The target was a bacterial Holliday junction resolvase, an enzyme that cuts four-way DNA junctions. The site covered the end of a helix and neighbouring strands and loops, where hydrophobic side chains lay among charged ones.

Target sequence: MNKKAKGNRNEYKTMRLLESVGYECFRMAASKGAFDVIAVSPSDVLLIQVKSNRFPSSLEMETIKAFECPINARKLIHVWQDRKRLPVVKEV

Starting antibody Fv: VH: EVQLVESGGGLVQPGGSLRLSCAASGFTFSSYRMNWVRQAPGKGLEWVGQIRTGTQPVTTHYAESVKGRFTISRDDSKNSLYLQMNSLKTEDTAVYYCARGPKNGNSLEYWGQGTTVTVSS VL: DIVMTQTPLSLSVTPGQPASISCKSSQSDLILGVPNHLNWVLQKPGQSPQRLIYEISKRASGVPDRFSGSGSGTDFTLKISRVEAEDVGVYYCMQVILEPTFGQGTKLEIK

All structures and binding outcomes here were computed, not measured. Numbering is sequential along each chain, with H: and L: marking the binder's heavy and light chains and target residues unprefixed. Each candidate was built from and compared with the incumbent, the best design so far.

## Candidate 1

In predicted binding, N to L at position H:104, G to E at L:33 and V to L at L:96 brought neither gain nor loss, and were not kept. In CDR-H3, H:L104 stayed against G22 and traded Y23 for E24. In CDR-L1, L:E33 retained the backbone hydrogen bond to R74 without adding a salt bridge.

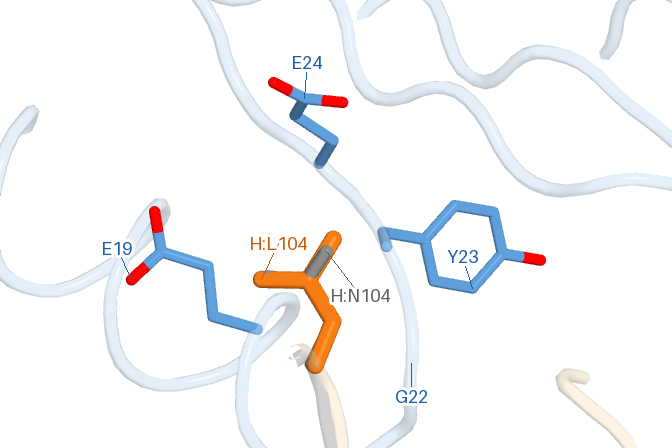
N to L at H:104 near G22, Y23 and E24, with the old side chain gray, the new orange and target residues blue. Throughout, dashed lines are the polar contacts of just the one model drawn; the description keeps to bonds found in a majority of the models.

## Candidate 2

Engineered into the incumbent, K to H at H:103, N to I at H:106 and L to G at L:98 greatly loosened predicted binding. No reliable pose emerged. In CDR-L3, L:L98 had rested against L17, R85 and L86, packing that glycine presumably could not replace.

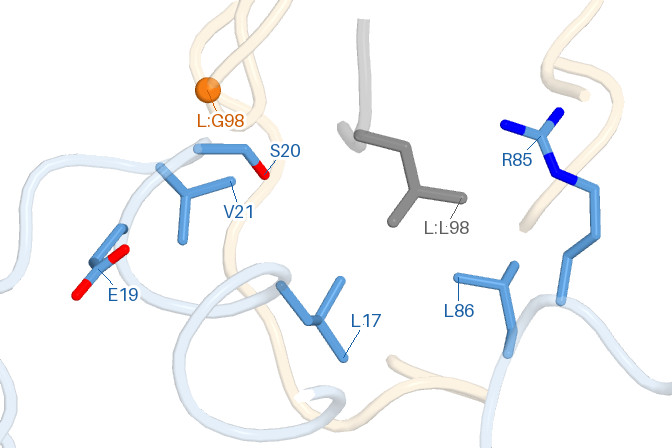
L to G at L:98, overlaid on the incumbent's pose, near L17, R85 and L86.

## Candidate 3

Here N to S at H:104, L to D at L:32 and E to D at L:99 were examined. Modelled binding diminished. H:S104 hydrogen-bonded to the G22 backbone but lost Y23, while L:D99 paired with R16 instead of R85. L:L98 also lost its packing against R85 and L86, leaving several possible causes.

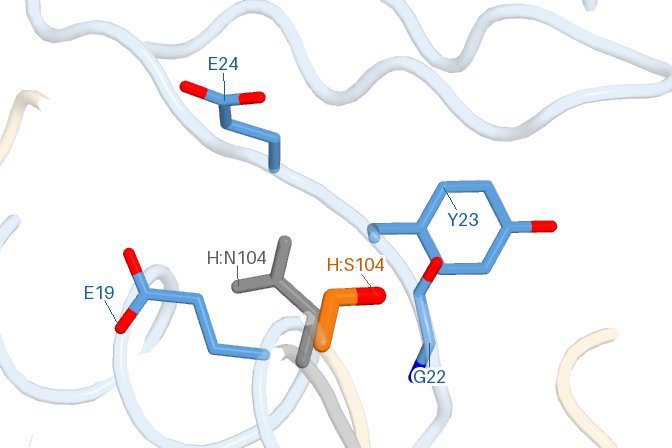
N to S at H:104 near G22 and Y23.

## Candidate 4

The predicted effect of T to A at H:55, G to L at H:105 and I to L at L:97 was severely detrimental. The complex could not be modelled confidently. Of the replaced residues, only H:G105 had made a firm contact, a backbone hydrogen bond with E19 that leucine may have disturbed.

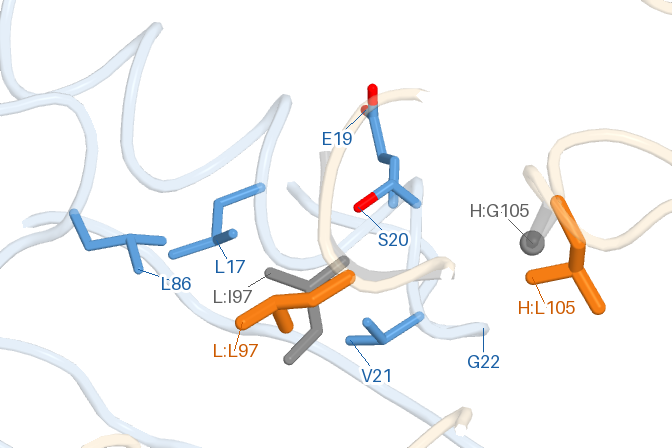
I to L at L:97 and G to L at H:105 near E19, S20 and V21.

## Candidate 5

With G to Q at H:105, I to L at L:31 and I to A at L:97, computed binding went down. H:Q105 lay against S20 and G22, and L:L31 against L17 and V21, but the pose shifted. E19 lost both its backbone bond to H:105 and its salt bridge to H:R52, which perhaps outweighed the new packing.

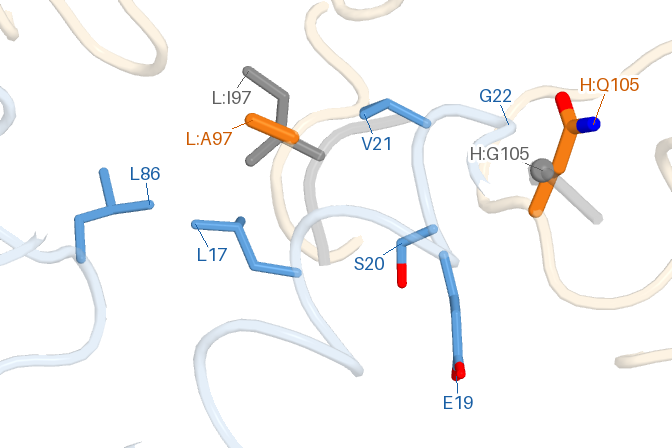
G to Q at H:105 and I to A at L:97 near E19, S20 and G22.

## Candidate 6

With R to H at H:33, G to N at H:105 and L to V at L:32, the binder was expected to bind about as tightly, so the incumbent stayed. The backbone bond to E19 disappeared, possibly offset by L:V32 settling against L17 and a new backbone bond between H:N104 and G22.

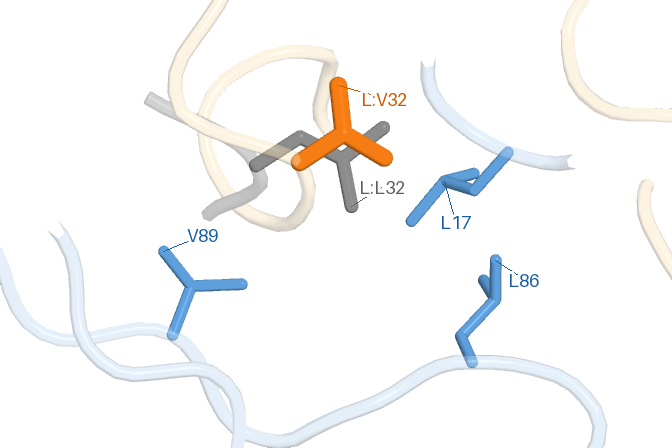
L to V at L:32 near L17, L86 and V89.

## Candidate 7

In predicted binding, G to K at L:33 was an improvement, and it was carried forward. Lysine kept the backbone bond to R74 and added packing against L76 and V89. Its long aliphatic stem probably covered hydrophobic strand surface that glycine had left bare.

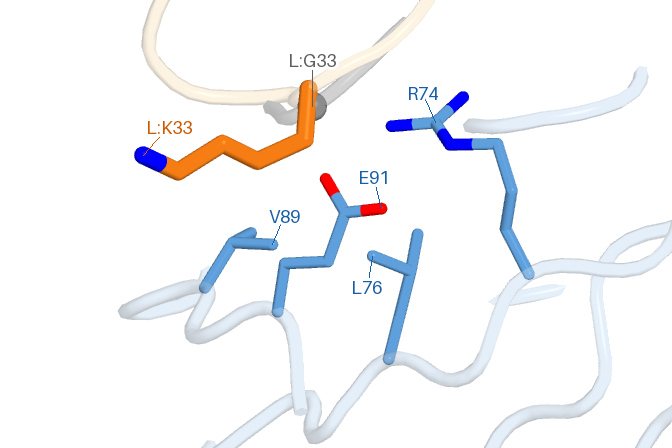
G to K at L:33 near R74, L76, V89 and E91.

## Candidate 8

Introducing V to Q at L:34, V to N at L:96 and L to K at L:98 sharply weakened predicted binding and left no dependable pose. L:V34 had covered V21 and Y23, while L:L98 had met L17 and L86. Polar replacements probably suited these hydrophobic surfaces poorly.

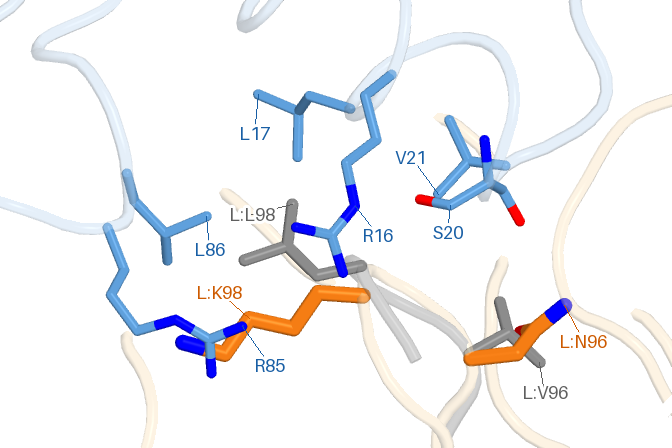
L to K at L:98 and V to N at L:96, overlaid on the incumbent's pose, near L17, V21 and L86.

## Candidate 9

This candidate combined N to T at H:104, K to I at L:33 and V to L at L:96. Modelled binding was reduced. The branched L:I33 touched V89 and E91 but lost L76, and H:T104 exchanged its packing for a hydrogen bond to the G22 backbone. R16 also lost contacts with H:H61 and L:E99.

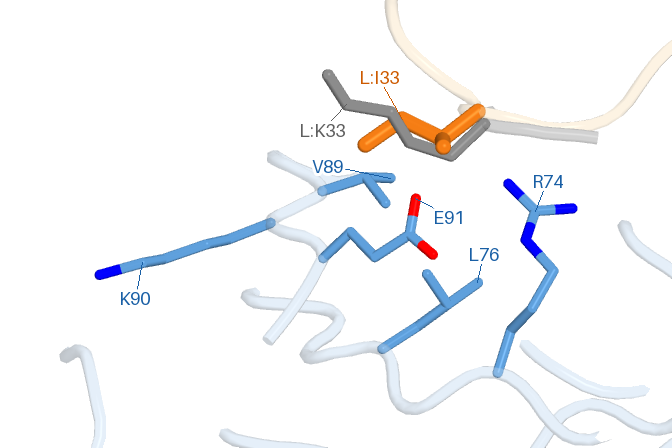
K to I at L:33 near L76, V89 and E91.

## Candidate 10

The computed effect of N to R at H:104, L to I at L:38 and E to D at L:99 was favorable, and all three mutations were kept. The longer H:R104 reached P42, H:H61 gained a hydrogen bond to R16, and L:V34 met L18. L:I38 made no persistent contact. As in candidate 3, L:D99 paired only with R16 and L:L98 lost packing, so the aspartate alone seemed unlikely to explain the gain.

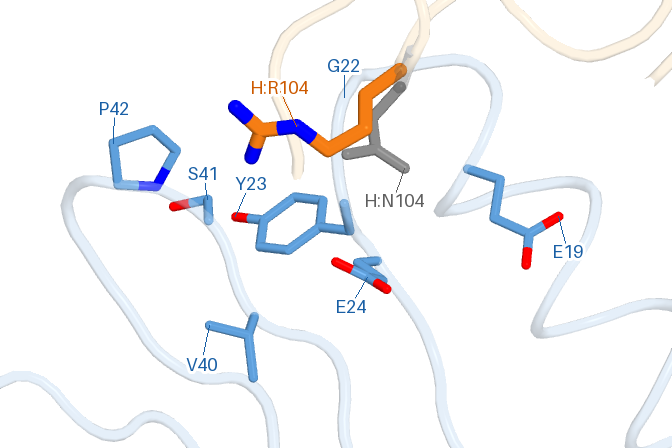
N to R at H:104 near G22, E24 and P42.

## Candidate 11

After G to N at H:105, I to M at L:31 and V to K at L:96, predicted binding fell steeply. H:N105 and L:K96 both pressed against V21, and the H:105 backbone bond to E19 was lost. Since candidate 6 had tolerated H:N105, a charge beside hydrophobic V21 was the likelier cause.

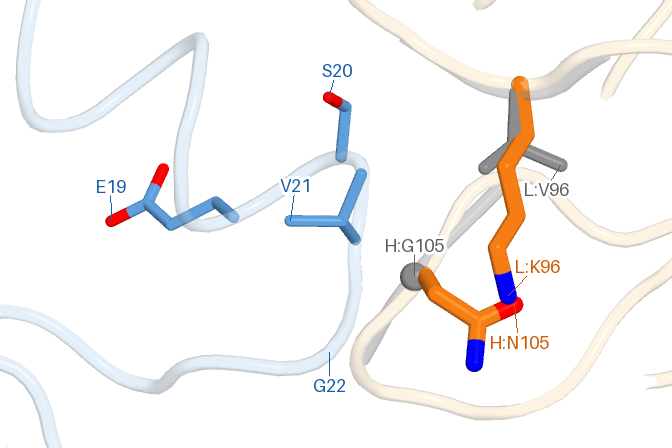
G to N at H:105 and V to K at L:96 near E19 and V21.

## Candidate 12

With T to S at H:55, K to N at L:33 and V to I at L:34, the binder was expected to bind less tightly. L:N33 formed side-chain hydrogen bonds to R74 and E91 but gave up lysine's packing, while L:I34 lost V21 and only grazed L18. The polar bonds apparently did not repay the lost nonpolar contact.

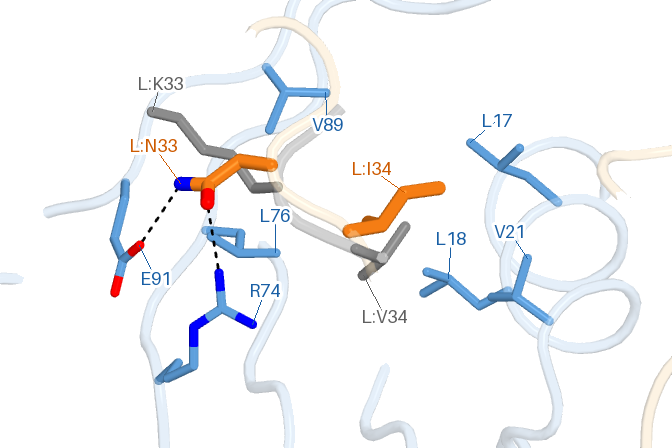
K to N at L:33 and V to I at L:34 near L18, V21, R74 and E91.

## Candidate 13

For modelled binding, R to L at H:52, T to S at H:53 and I to D at L:31 were a step forward, and all entered the incumbent. None of the new residues made firm contact, and the H:52 salt bridge to E19 vanished, so local contacts did not explain the result. The benefit may have been indirect, as L:I2 gained packing against L86 and the L:L98 backbone bonded to R16.

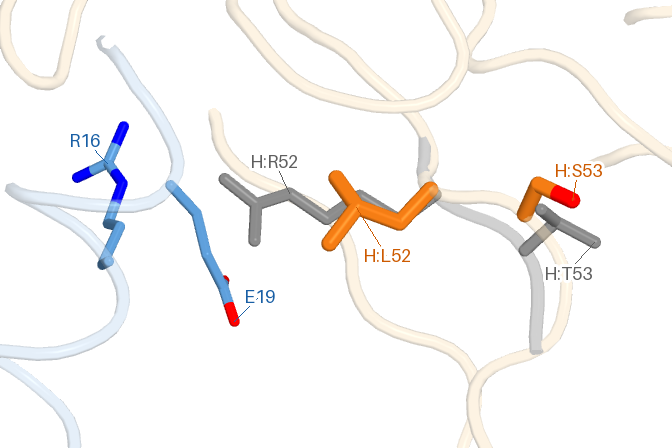
R to L at H:52 and T to S at H:53 with R16 and E19.

## Candidate 14

The effect of N to G at H:106, L to S at L:32 and V to H at L:96 on predicted binding was strongly unfavorable. H:G106 kept the backbone bond to S20 but lost the packing there. Although L:H96 added hydrogen bonds to S20, CDR-L1 lost contacts with R74, L76 and L18, suggesting that the loop had been unseated.

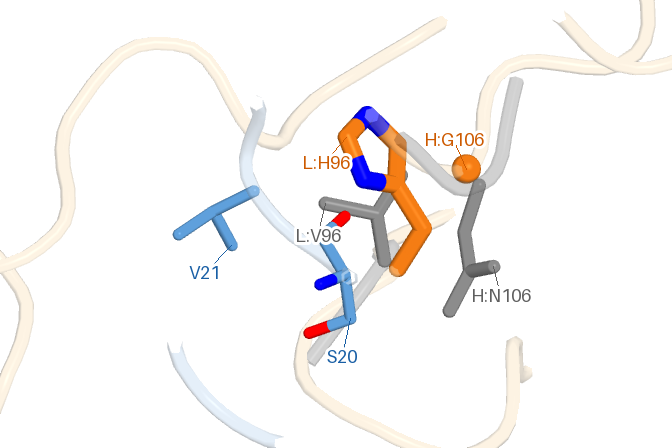
V to H at L:96 and N to G at H:106 near S20 and V21.

## Candidate 15

Here R to Y at H:104, N to S at H:106 and L to W at L:98 were examined. Computed binding declined. The large L:W98 spread onto K13, W80, R85 and L86, but H:Y104 lacked the salt bridge that arginine had by then formed with E24, and H:S106 no longer packed against S20. L:I2 and L:V34 also lost packing, so the broader tryptophan contact apparently fell short of compensating.

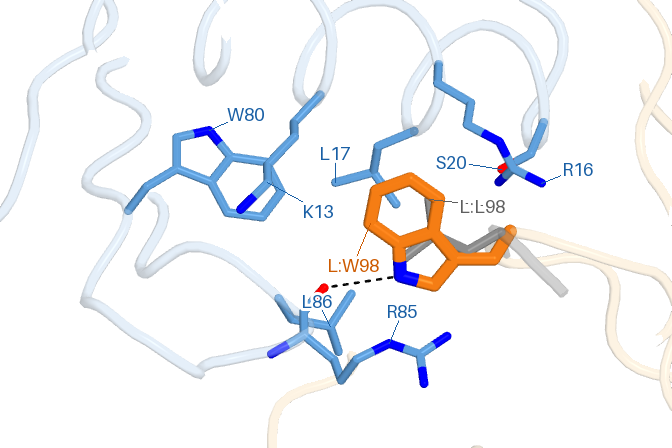
L to W at L:98 near K13, L17, W80 and L86.

## The resulting design

Candidate 13 was the best overall, with far better predicted binding than the start. It carried the mutations of candidates 7, 10 and 13, and its interface was modelled with confidence.

Final sequence: VH: EVQLVESGGGLVQPGGSLRLSCAASGFTFSSYRMNWVRQAPGKGLEWVGQILSGTQPVTTHYAESVKGRFTISRDDSKNSLYLQMNSLKTEDTAVYYCARGPKRGNSLEYWGQGTTVTVSS VL: DIVMTQTPLSLSVTPGQPASISCKSSQSDLDLKVPNHINWVLQKPGQSPQRLIYEISKRASGVPDRFSGSGSGTDFTLKISRVEAEDVGVYYCMQVILDPTFGQGTKLEIK

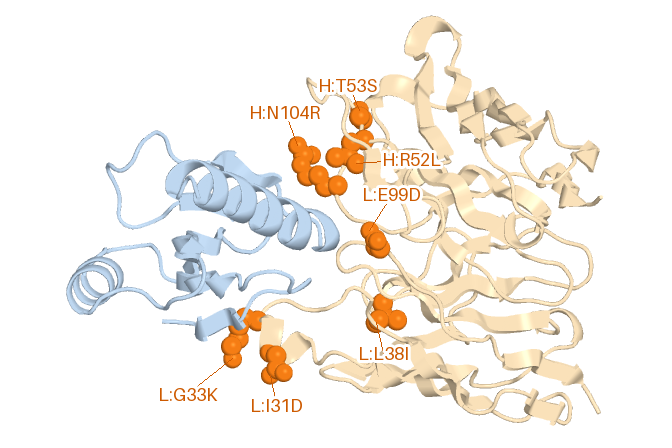
The whole final complex, with the target pale blue, the binder pale orange and side chains that differ from the start as orange spheres.

The predictions favored a light chain that covered the hydrophobic surface: lysine at L:33 across L76 and V89, valine at L:34 against L18 and V21, histidine at L:37 on V21, and leucine at L:98 against L17. In CDR-H3 they favored H:G105 and H:N106, whose backbones bonded to E19 and S20 at the helix end. Complementary charges surrounded these contacts, with H:R104 facing E24, L:D1 facing R85, and L:D99 bridging R16 and R85 in the final model.

The predictions argued against polar or charged residues at L:96, against leucine or glutamine at H:105, and against replacing L:K33, L:V34, L:L98 or H:N106, even for extra hydrogen bonds. Only lysine at L:33 was tested alone, so the other preferences remained inferences from grouped mutations and modelled contacts.